# Fitting a nanobody to an acidic face of a bacteriocin immunity protein

The site on this bacterial protein, a bacteriocin immunity protein, is mostly helical and crowded with carboxylates, with leucines lying between them and basic residues nearby. A binder, here a nanobody, has to cover the greasy parts without stranding charged groups that water would otherwise solvate.

Target sequence: MNNNKKNQYLEMFLDIADELLQEQKIKSRRDFSSRYLNKCSNYIGSLVYQDKKPSIASGWTLFVNLNRQKQLPQWQKKLSDTLYNMALKD

Starting nanobody: QVQLVESGGGLVRTGGSLRLSCAASGSLSGSSRYKWYRQAPGLQREWIATISPSGSTYYASSVEGRFTGSRENEETVYLYLNNLEPEDTAVYYCEVFLTRSGQTYWGQGTQVTVSS

Nothing here is measured: the structures and all effects on binding are a model's predictions. Numbering runs sequentially along each chain rather than following an antibody scheme.

At the start, nanobody R33 forms salt bridges with target D15, D18 and E19, and K35 with E19. Nanobody Y58 hydrogen-bonds to target D15 and rests against W75 and K78, while framework W47 meets target Q74. In CDR3, E95 hydrogen-bonds to target Q22, F97 covers L21 and Q22, and T99 leans on D18. Each mutant carries one swap in the nanobody and is compared with the baseline, the best design so far.

## 1. T57I

Against the baseline, T57I is probably an equally good binder. Neither side chain at this CDR2 position keeps contact with the target, so the added hydrocarbon has nothing to cover. The baseline stands.

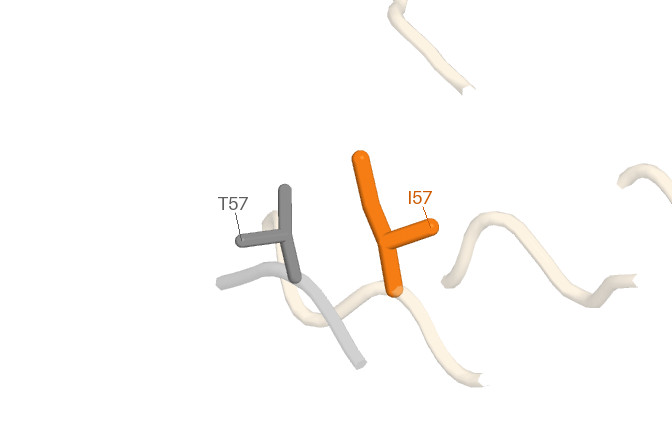
T57I, with no target residue near enough to draw; close-ups show the old side chain in gray, the new in orange and target residues in blue. In every panel, a dashed line is a polar contact in that particular model; the text goes by what most predictions agree on, which may be fewer bonds.

## 2. S52R

My read on S52R is probably no real difference in affinity. The CDR2 serine only grazes target D15. Arginine bridges to D15 and D18, lies against L14 and hydrogen-bonds to its backbone. But it also approaches the like charge of target R29, and the nanobody docks differently, which may offset those gains. S52 stays.

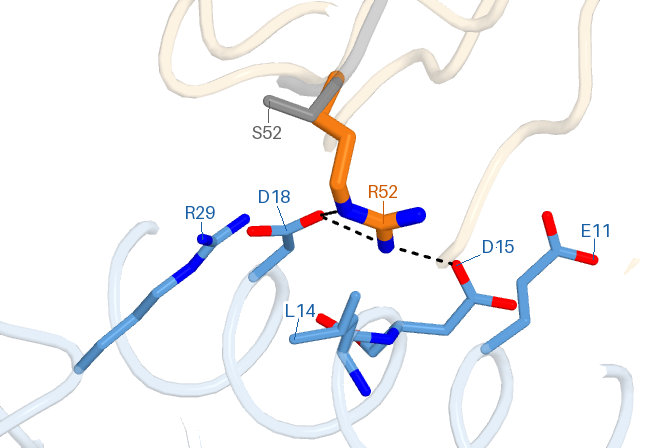
S52R with target E11, L14, D15, D18 and R29, the old binder laid onto the new pose.

## 3. F97M

F97M is predicted to destabilize the complex. The CDR3 phenylalanine lies across target L21 and Q22, and with methionine the model finds no reliable docking. A flexible chain may be a poor substitute for a broad, rigid ring. F97 stays.

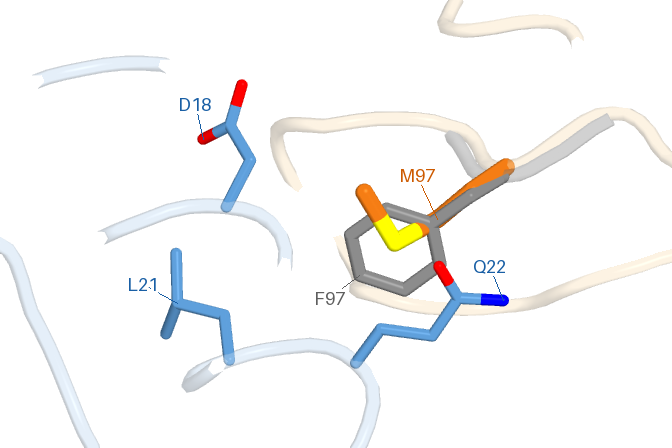
F97M laid onto the earlier design's pose, with target D18, L21 and Q22.

## 4. F97G

F97G weakens the predicted affinity. Glycine removes the side chain that covers target L21 and Q22, and again the nanobody cannot be placed with confidence. Both swaps suggest that the ring helps seat CDR3, and it is retained.

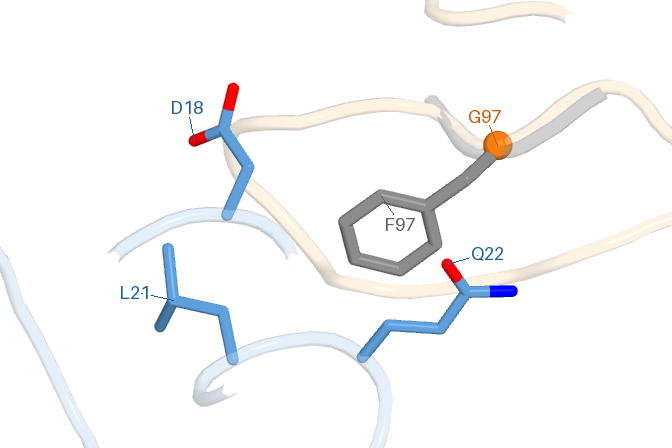
F97G laid onto the earlier design's pose, with target D18, L21 and Q22.

## 5. S52G

Following S52G, the complex shows essentially unchanged modelled binding. Glycine brushes target D15 much as serine does, so the hydroxyl seems to contribute little in this setting. The starting design remains the baseline.

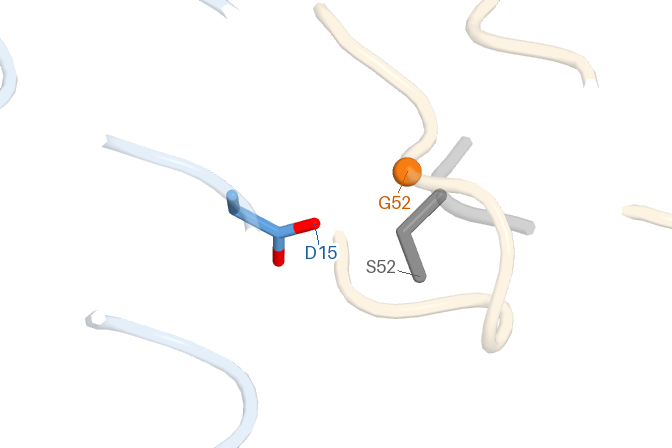
S52G with target D15.

## 6. S54R

The affinity of S54R is estimated to be far higher than the baseline's. Serine at this CDR2 position just reaches target E11. Arginine stretches along E11 and L14 and forms salt bridges with D15 and D18, though it sits near target R29.

Nanobody R33 gives up its bridges to those aspartates, settles against target E19 and hydrogen-bonds to Q22. I infer a useful division of labour, with each arginine serving its own part of the acidic helix. S54R is carried forward.

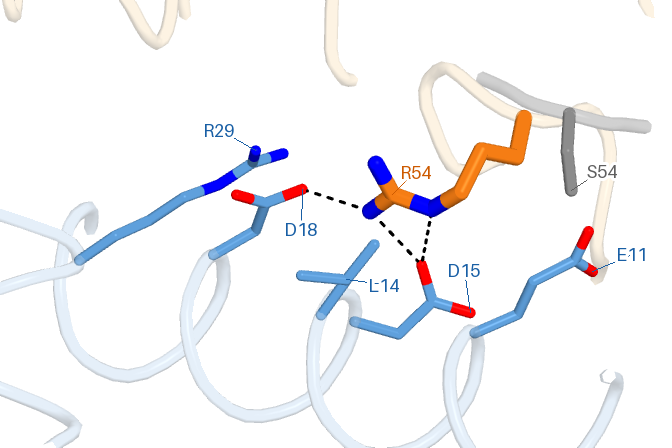
S54R with target E11, L14, D15, D18 and R29.

## 7. T99S

Compared with the new baseline, T99S is probably the weaker binder. The CDR3 threonine now only skims target D18 and L21, and serine, a methyl group smaller, loses steady contact altogether. Even that slight nonpolar cover appears to matter. The swap is dropped.

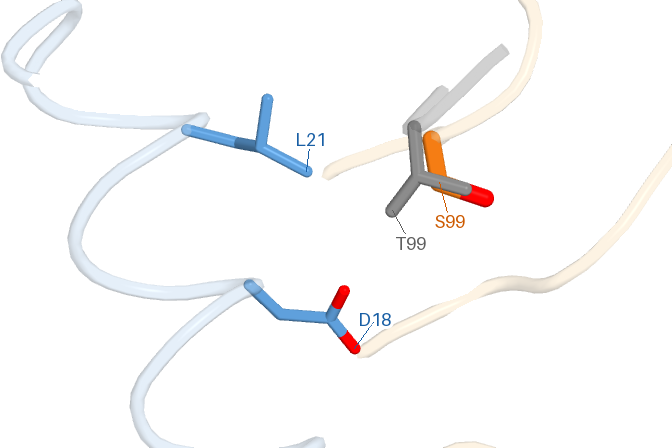
T99S with target D18 and L21.

## 8. R54H

I read R54H as a probable loss in affinity. Histidine still rests on target E11 but gives up L14 and the salt bridges to D15 and D18. Shorter and mostly uncharged at neutral pH, it presumably cannot do arginine's job. R54 stays.

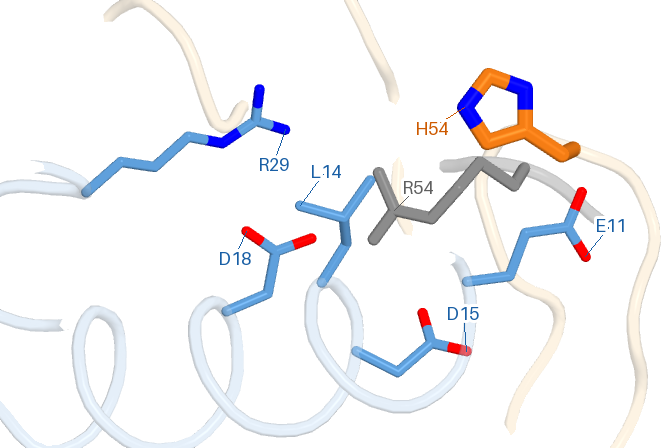
R54H with target E11, L14, D15, D18 and R29.

## 9. T99I

T99I is expected to stabilize the complex. Where threonine makes glancing contact with target D18 and L21, isoleucine sits firmly against D18. Nanobody T104 also gains a hydrogen bond to target Q22, while R33 eases off D18 and E19. Taken with the serine result, this suggests that nonpolar bulk helps at 99, even beside an aspartate. T99I joins the baseline.

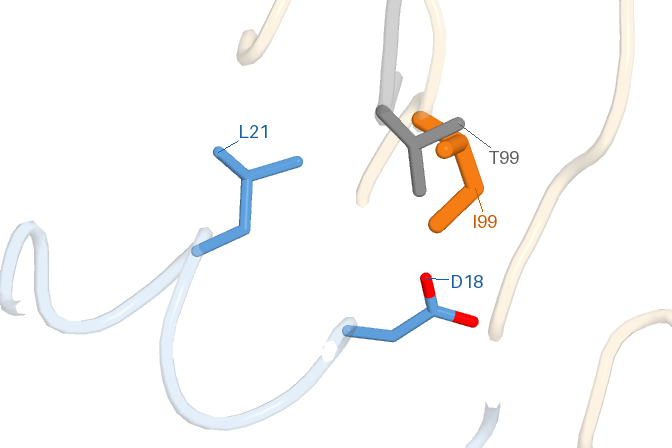
T99I with target D18 and L21.

## 10. S56I

S56I lowers the computed affinity. Serine and isoleucine at this CDR2 position both touch target E11 and D15 only lightly, and nanobody R54 even gains a salt bridge to E11. The contacts do not explain the loss, though hydrocarbon beside two carboxylates may hinder their solvation. The swap is set aside.

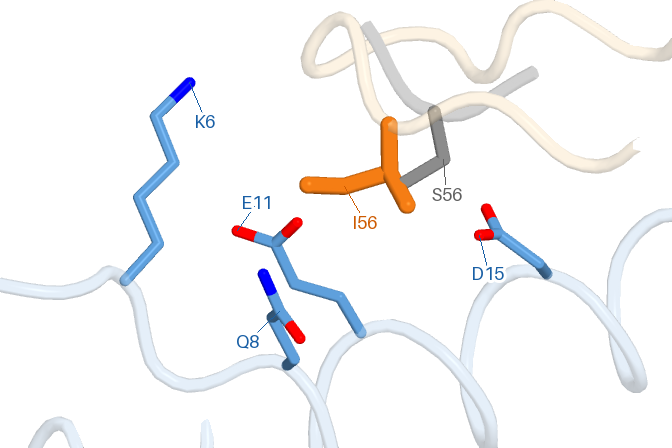
S56I with target K6, Q8, E11 and D15.

## 11. S56N

With S56N, the complex shows improved predicted binding. Asparagine turns serine's glancing contacts into hydrogen bonds with target E11 and D15, and nanobody S52 now bonds to D15 too. The amide apparently has both the reach serine lacks and the donor isoleucine lacks. S56N is kept.

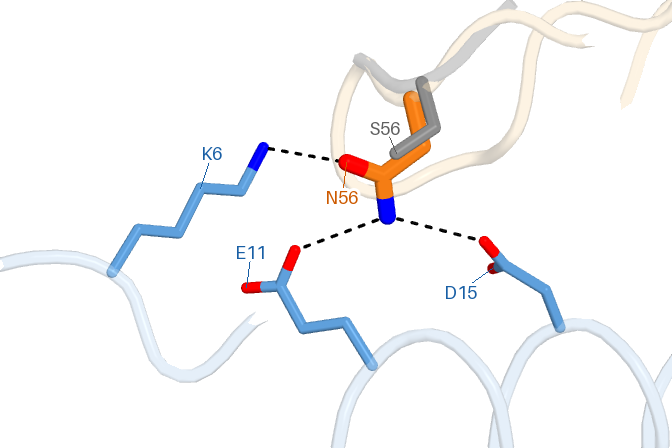
S56N with target K6, E11 and D15.

## 12. G102R

The estimated affinity of G102R is higher than the baseline's. The CDR3 glycine has no lasting contact, whereas arginine lies along target L21 and hydrogen-bonds to the backbone of K27 in the adjoining loop. It forms no salt bridge, so its length and donor groups are the likely assets. The backbone of nanobody Y59 also picks up a hydrogen bond to target K78. G102R is carried forward.

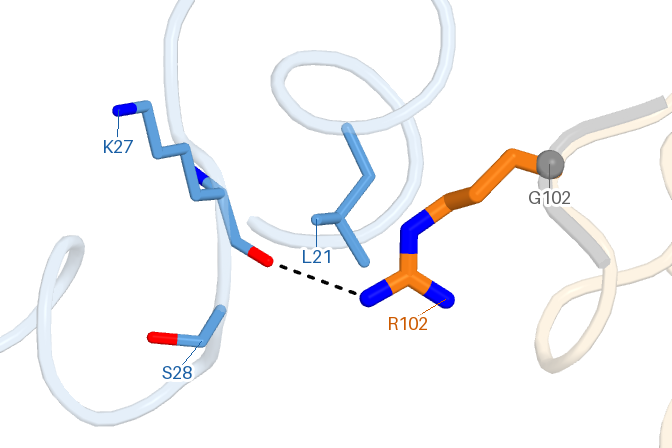
G102R with target L21, K27 and S28.

## 13. N56A

N56A is probably a much weaker binder than the baseline. Alanine loses the hydrogen bonds to target E11 and D15, keeping only a faint touch on D15. The bonds from nanobody S52 to target D15 and from Y59 to target K78 go too, suggesting that asparagine steadies a wider CDR2 network. N56 stays.

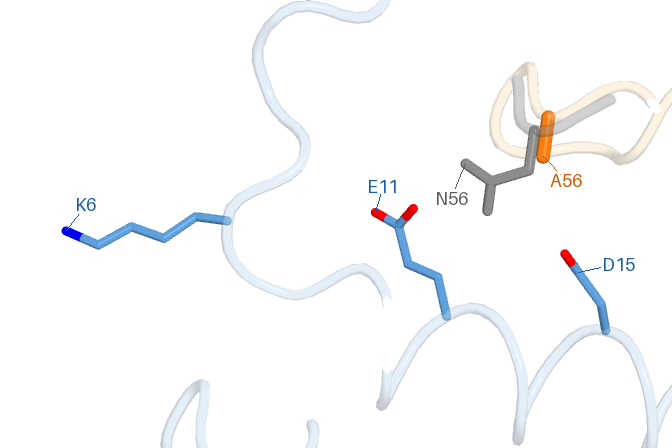
N56A with target K6, E11 and D15.

## 14. S52T

My read on S52T is a likely drop in affinity. Serine by now hydrogen-bonds to target D15, whereas threonine merely presses against it, and the nanobody's Y59 loses its bond to target K78. The extra methyl may turn the hydroxyl away. Position 52 seems more particular than when glycine was tried, before this network formed. S52 stays.

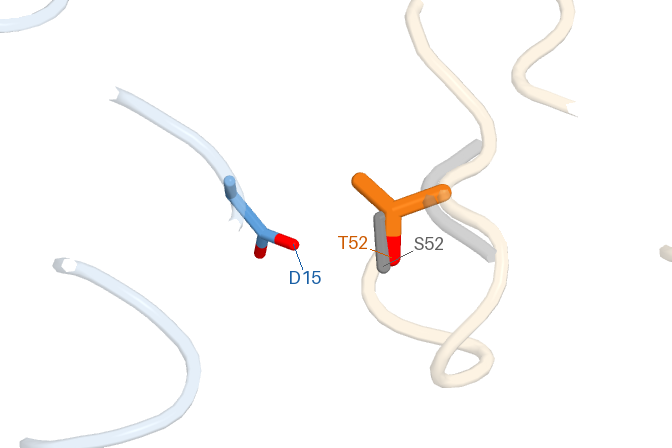
S52T with target D15.

## 15. R54S

R54S, which restores the original serine, is predicted to destabilize the complex greatly. Gone are the salt bridges to target D15 and D18, the contact with L14 and a backbone hydrogen bond to K6, leaving only a light touch on E11. Nanobody S52, N56 and Y59 each lose a hydrogen bond as well. The later swaps evidently cannot stand in for R54, which stays.

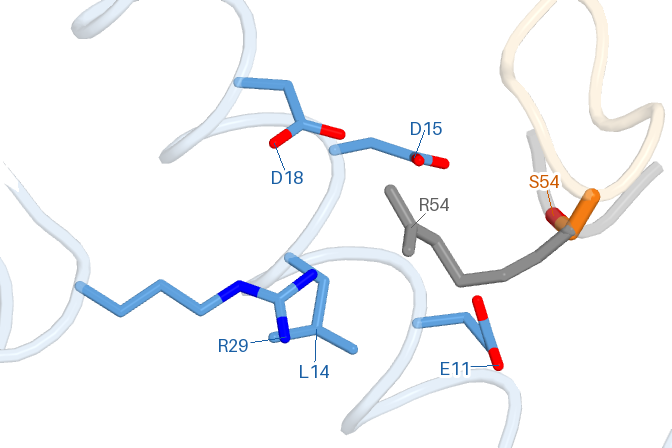
R54S with target E11, L14, D15, D18 and R29.

## 16. R54N

R54N sharply weakens the modelled affinity. Asparagine rests against target E11 but loses arginine's other contacts, and nanobody T104 lets go of target Q22. As with serine, nanobody R33 moves back against target D18 and E19 without making up the loss. A short, neutral donor seems insufficient here, and the baseline stands.

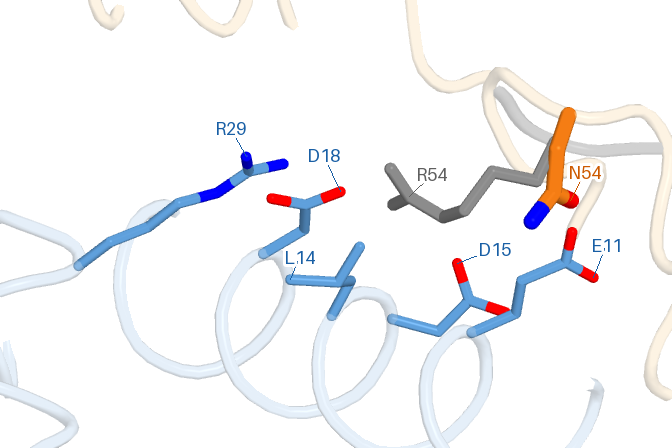
R54N with target E11, L14, D15, D18 and R29.

## The resulting design

The best design is S54R/S56N/T99I/G102R. It is predicted to bind far better than the starting nanobody, with a confidently modelled interface.

Final nanobody: QVQLVESGGGLVRTGGSLRLSCAASGSLSGSSRYKWYRQAPGLQREWIATISPRGNTYYASSVEGRFTGSRENEETVYLYLNNLEPEDTAVYYCEVFLIRSRQTYWGQGTQVTVSS

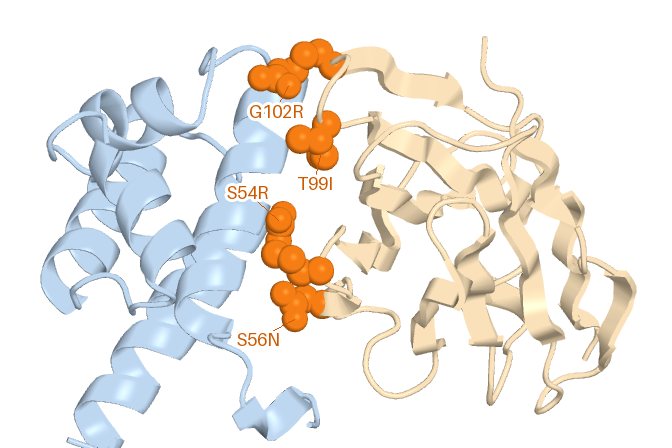
The final complex, with the target pale blue, the binder pale orange and side chains that differ from the start as orange spheres.

## What this target wants

The predictions favor a long cation at nanobody position 54, spanning target E11 and L14 to reach D15 and D18. Arginine outperforms histidine, asparagine and serine there, despite nearby target R29. Placement matters, since arginine at 52 reaches the same aspartates with no predicted gain. Around R54, the model prefers compact hydrogen-bond donors: asparagine at 56 for target E11 and D15, and serine at 52 for D15.

In CDR3, it favors phenylalanine at 97 over target L21 and Q22, isoleucine's bulk at 99 against D18, and arginine at 102 reaching past L21 to the K27 backbone. Nanobody R33, K35, W47, Y58, Y59, E95 and T104 also contact the target, but their preferences are untested.

The swaps to avoid, on these predictions, are those that shorten and neutralize 54, put a purely nonpolar side chain at 56, branch 52 once its hydrogen bond has formed, remove the ring at 97 or shrink 99.